A nanobody against a Streptomyces bifunctional DNA primase/polymerase

The surface that the binder covers is made mostly of loops, with exposed nonpolar side chains lying among polar and charged ones. The target is a bifunctional DNA primase/polymerase from Streptomyces, possibly a single domain of it, and the binder is a 125-residue nanobody (VHH). All structures and effects on binding described here are computed, and none has been tested by experiment.

Target sequence: MLPDELTTRDRWVRRSAAKVPLTSAGMAASSTDPQTWSTYKNAAASTVGVGLGFVLSDEDDVVCLDLDHCLNPLTGQLAPWAAAILRDAGATYVEVSPSGDGLHIWGRASVRQGRRIRRPDGTAVEVYGTDRYIAMTGRRHGSCPSLLADLSAVVSKLTA

Starting binder: DVQLVESGGGLVQPGGSLRLSCAASGRISDDQAMGWFRQAPGKEREFVVAIISEGNPFDAVSLEGRFTISRDNAKNTVYLQINSLRPEDTAVYYCASKYLEDVGGGGQPRLVIYWGQGTLVTVSS

Residues are numbered sequentially along each chain, without an antibody numbering scheme. In the starting model, the target loop from His69 to Thr75 lies across the binder. Target Pro73 and Leu74 meet binder Ala33 in CDR1 and Ala50 in CDR2, while framework residues Phe37 and Phe47 cover target Leu74 and Thr75. Binder Ile52, Asn56 and Phe58 in CDR2 and Lys98 in CDR3 also touch this loop, and binder Leu100 reaches target Arg139. Each candidate is made from the current lead, initially the starting binder, and compared with it.

Candidate 1. Predicted affinity for the target is reduced after F58K. In the lead, the binder's CDR2 residue Phe58 rests against target His69, Leu71, Asn72, Pro73 and Asp101. With lysine there, the model finds no reliable binding arrangement. A positive charge might seem a good partner for Asp101, but a flexible chain probably cannot replace the broad, flat surface of the ring. Phe58 stays.

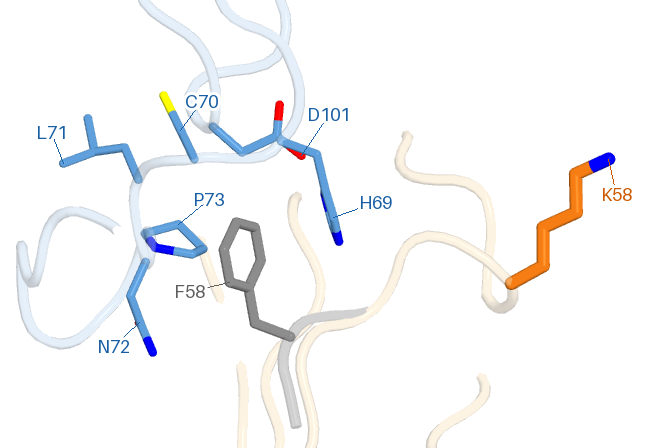
F58K laid onto the earlier pose near target His69, Pro73 and Asp101, with the old side chain in gray, the new one in orange and target residues in blue. Only one of the repeated predictions is pictured each time, with dashes for its possible hydrogen bonds; the text follows the consensus of the predictions, so the two can differ.

Candidate 2. The modeled grip of the A33L variant on the target loosens sharply. Binder Ala33 in CDR1 touches target Pro73 and Leu74, and the leucine variant yields no trustworthy complex. Leucine suits these nonpolar neighbors chemically, so the likely problem is size: a methyl group fits where a longer, branched chain may push the loop away. The change is dropped.

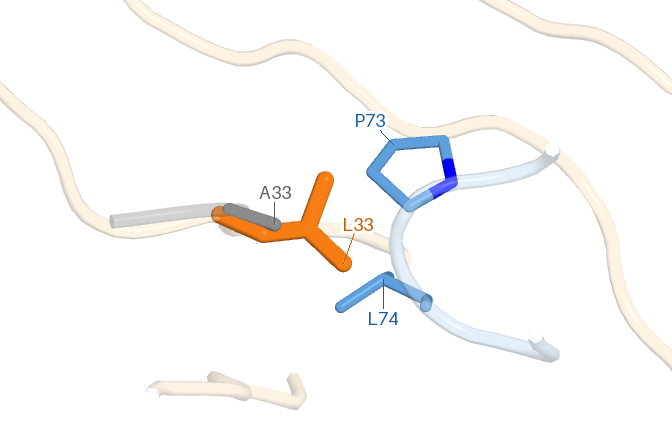
A33L laid onto the earlier pose beside target Pro73 and Leu74.

Candidate 3. Against the target, the K98V variant is predicted to perform far worse than the current lead. Binder Lys98 in CDR3 lies along target Leu74 and hydrogen bonds to its backbone. Valine is shorter and has no side-chain donor, so it presumably cannot reproduce that combination, and its complex cannot be modeled with confidence. Lys98 is kept.

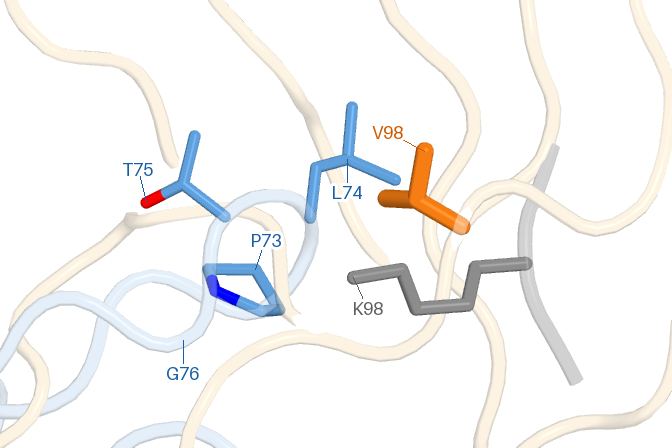
K98V laid onto the earlier pose near target Pro73, Leu74 and Thr75.

Candidate 4. For this binder, N56H+L100Y greatly helps predicted binding. In CDR2, His56 touches target His69, as Asn56 did. In CDR3, Tyr100 keeps the contact that Leu100 made with target Arg139 and also reaches target Val96. An aromatic ring can lie against an arginine's flat, charged group while covering a nearby nonpolar side chain, and histidine may offer His69 a better face than asparagine does. This candidate cannot divide the credit between the changes. Both enter the lead.

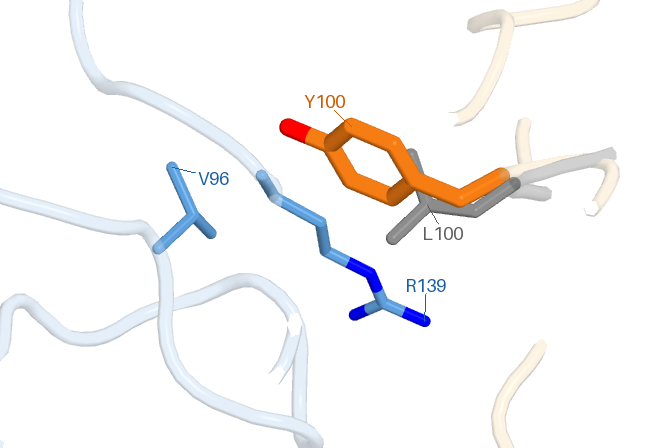
L100Y near target Val96 and Arg139, with the old binder laid onto the new pose.

Candidate 5. F58Y in the binder is expected to raise affinity for the target. Tyr58 keeps the ring's contacts with target Leu71, Asn72, Pro73 and Asp101, gives up the one with His69, and adds a hydrogen bond to Asp101. The gain plausibly comes from offering that carboxylate a donor without sacrificing the aromatic surface. This variant becomes the lead.

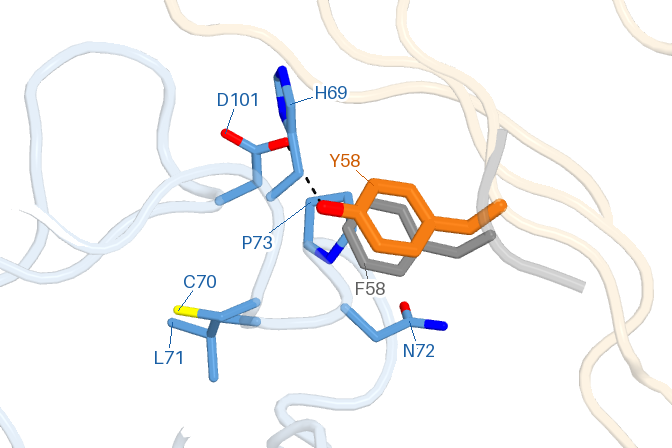
F58Y among target His69, Leu71, Asn72, Pro73 and Asp101.

Candidate 6. Computed binding by the Y58H variant resembles that of the current lead. Binder His58 also hydrogen bonds to target Asp101 and touches Pro73. Its smaller ring leaves target Leu71 and Asn72 but meets His69. The tie suggests that a ring bearing a donor matters more here than the exact set of neighbors. With no advantage to the change, Tyr58 remains.

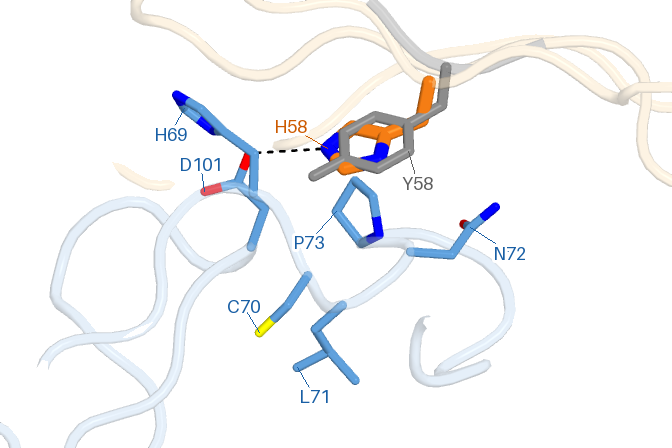
Y58H among target His69, Leu71, Asn72, Pro73 and Asp101.

Candidate 7. Predicted affinity is much reduced after K98S. Binder Ser98 still touches target Leu74 and hydrogen bonds to its backbone, and now to that of Pro73 as well, but the binder shifts its position. Binder Phe47 loses target Thr75, Ile52 trades target Asp101 for Gly100, His56 trades target His69 for Ser99, and Ala33 picks up target Leu74. A hydrogen bond alone is evidently not enough. Lysine's length may let it reach the backbone while the rest of the interface stays seated. The lead keeps Lys98.

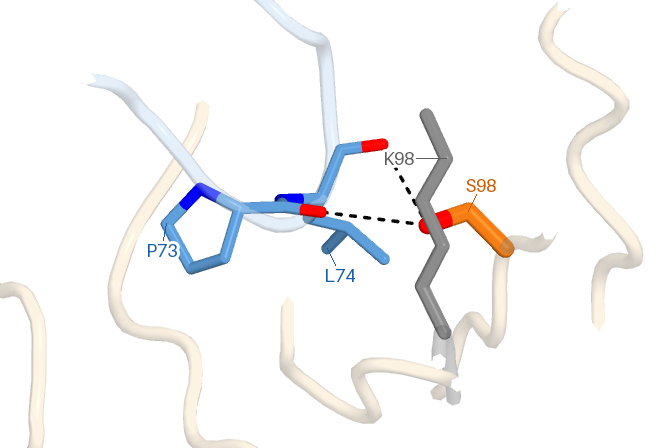
K98S beside target Pro73 and Leu74.

Candidate 8. The modeled grip of the H56N variant loosens. Restoring the original CDR2 residue removes the contact with target His69, and Asn56 finds no lasting partner in this background. The reversal isolates one change from candidate 4 and indicates that binder His56 contributes in its own right, perhaps through ring-to-ring contact. It does not reveal how much Tyr100 contributes. His56 stays.

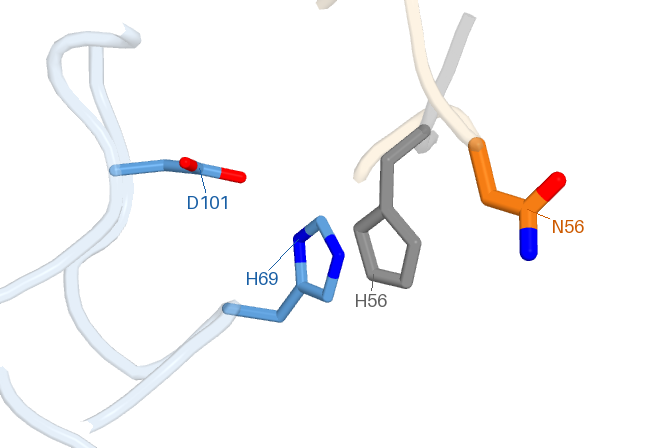
H56N near target His69 and Asp101.

Candidate 9. The S53K variant is predicted to perform better against the target than the current lead. Neither serine nor lysine at this CDR2 position holds a persistent contact with the target. The new interaction appears elsewhere, as a salt bridge between binder Asp30 in CDR1 and target Arg139. Lys53 may influence how the neighboring loop sits, but the contacts do not show a mechanism. The change is carried forward.

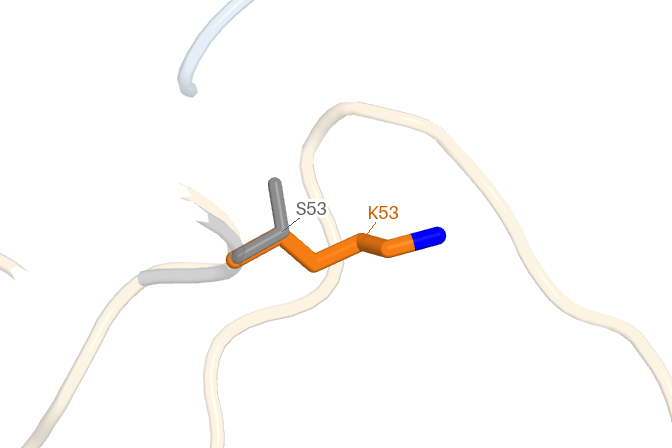
S53K, with no target residue close enough to be drawn.

Candidate 10. For this binder, Y100F is about neutral in the predictions. Binder Phe100 touches target Val96 and Arg139 just as Tyr100 does, although binder Pro109, also in CDR3, loses its contact with Arg139. The hydroxyl therefore looks dispensable, with the ring supplying the contact at this position. The lead retains Tyr100.

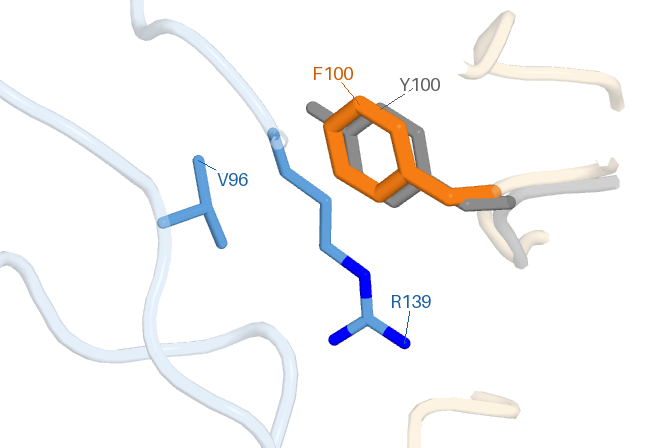
Y100F beside target Val96 and Arg139.

Candidate 11. Y58K in the binder is expected to lower affinity. Lys58 makes no sustained contact with the target, so the ring's contacts with Leu71, Asn72 and Pro73 disappear along with the hydrogen bond to Asp101. Binder His56 also loses target His69, and the salt bridge from binder Asp30 to target Arg139 is gone. As in candidate 1, an acidic neighbor does not appear sufficient to hold a lysine in place of a ring. Tyr58 is kept.

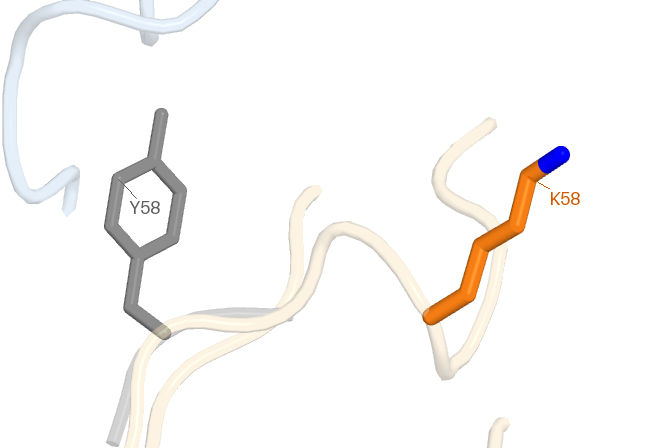
Y58K with the old binder laid onto the new pose and no target residue near enough to be drawn.

Candidate 12. Computed binding by the G35M+A50I variant trails that of the current lead by a wide margin. In the lead, binder Gly35 in CDR1 only grazes target Leu74, while Ala50 in CDR2 touches Pro73 and Leu74. The variant has no dependable modeled complex. Both changes add bulk beside the same target residues and may fill the space that the loop occupies, though neither can be blamed individually here. Both are discarded.

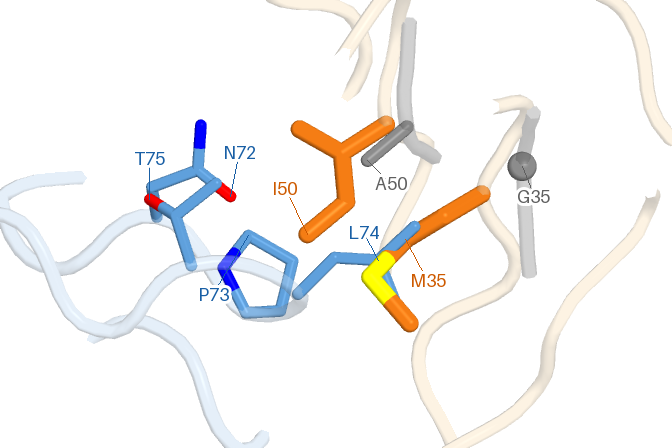
G35M+A50I laid onto the earlier pose near target Asn72, Pro73, Leu74 and Thr75.

Candidate 13. Predicted affinity falls steeply after D31S+K98W. In the current lead, binder Asp31 in CDR1 lies against target Arg139 and forms a salt bridge with it, while Lys98 holds the Leu74 backbone. The variant cannot be placed convincingly on the target. Serine removes the complementary charge, and tryptophan puts a rigid, bulky ring where a slender chain lay. Either could account for the loss, and the lead is unchanged.

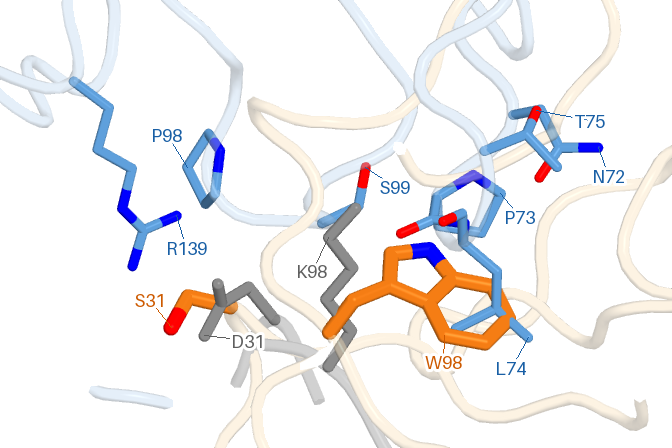
D31S+K98W laid onto the earlier pose near target Pro73, Leu74 and Arg139.

Candidate 14. The modeled grip of the D31A+H56R variant loosens greatly. Binder Arg56 keeps the contact with target His69 and adds a hydrogen bond to it. Binder Gln32 gains hydrogen bonds to the backbone of target Pro98 and Ser99 and touches Gly100. However, Ala31 no longer engages the target, and target Arg139 loses its salt bridges to both Asp31 and Asp30. Binder Ala50 also leaves target Pro73, and Tyr58 leaves Leu71. The new bonds apparently fail to repay these losses. Removal of Asp31 is a plausible cause, but the paired changes leave that unproven. Neither is kept.

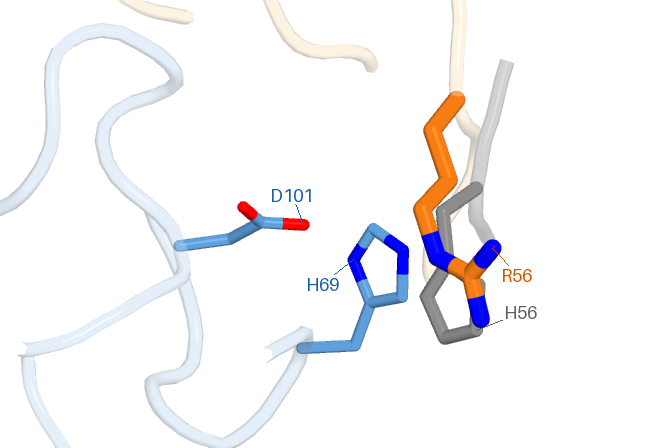
H56R near target His69 and Asp101.

Candidate 15. Against the target, the G35L variant is predicted to perform far worse than the current lead. Binder Gly35 makes only marginal contact with target Leu74, which could suggest a gap for a nonpolar side chain to fill. Yet leucine leaves no credible binding arrangement. With this position now changed alone, the likelier reading is that glycine provides necessary room, either for the target loop or for the binder's own neighboring side chains. Gly35 stays.

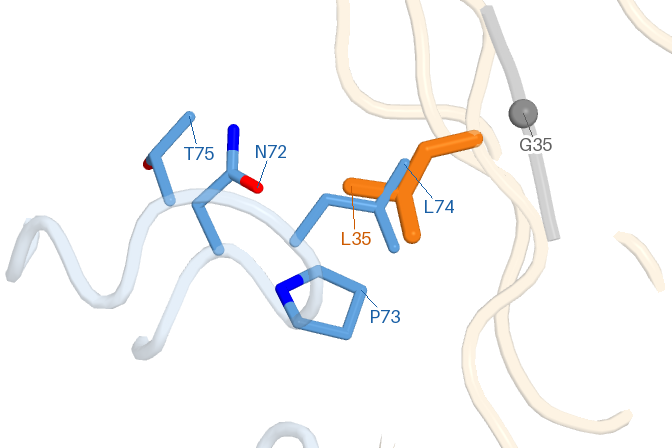
G35L laid onto the earlier pose near target Asn72, Pro73, Leu74 and Thr75.

Candidate 16. For this binder, G35E strongly hinders predicted binding. The light touch of Gly35 on target Leu74 again gives way to a complex that the model cannot settle. Glutamate would put a charge in largely nonpolar surroundings, but uncharged leucine also fares badly, so added bulk is the simpler shared explanation. The change is dropped.

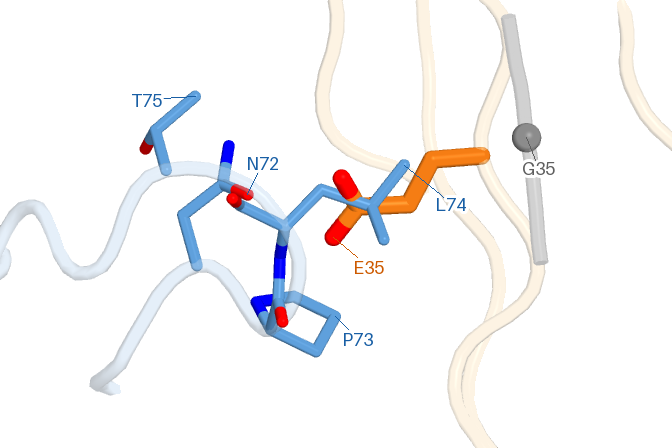
G35E laid onto the earlier pose near target Asn72, Pro73, Leu74 and Thr75.

The best design overall is candidate 9, which carries S53K+N56H+F58Y+L100Y relative to the start. It is predicted to bind far better than the starting binder, and its interface is modeled with confidence.

Final binder: DVQLVESGGGLVQPGGSLRLSCAASGRISDDQAMGWFRQAPGKEREFVVAIIKEGHPYDAVSLEGRFTISRDNAKNTVYLQINSLRPEDTAVYYCASKYYEDVGGGGQPRLVIYWGQGTLVTVSS

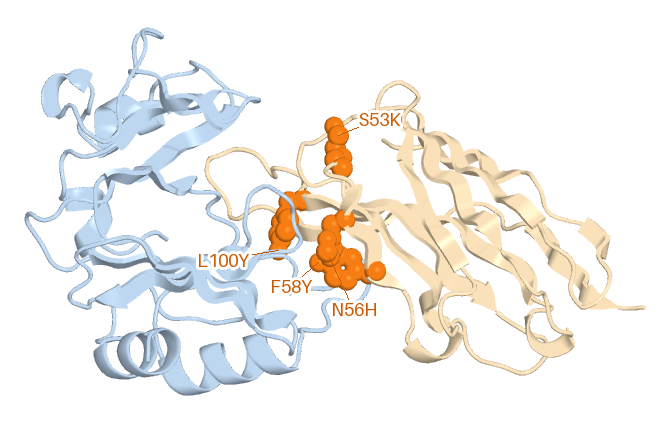
The whole final complex, with the target in pale blue, the binder in pale orange and the side chains that differ from the start as orange spheres.

The predictions favor a binder that leaves room for target Pro73 and Leu74. Binder Ala33, Gly35 and Ala50 keep that space open, although Ala50 is changed only together with Gly35. Phe37, Phe47 and Ile52 supply the surrounding nonpolar surface and are never varied. Position 98 favors lysine, whose long chain both lies against Leu74 and reaches its backbone. Position 58 favors a ring that can donate a hydrogen bond to target Asp101, either tyrosine or histidine, and position 56 favors histidine over asparagine beside target His69.

Around target Arg139, the favored arrangement combines the acidic binder residues Asp30 and Asp31, whose separate contributions are not isolated, with Pro109 and either tyrosine or phenylalanine at position 100, which also covers target Val96. Lys53 improves predicted binding without a direct contact. The models argue against added bulk at positions 33 and 35, lysine at 58, and short replacements for Lys98. They also caution against accepting new hydrogen bonds at the cost of contacts that already seat the binder on the target.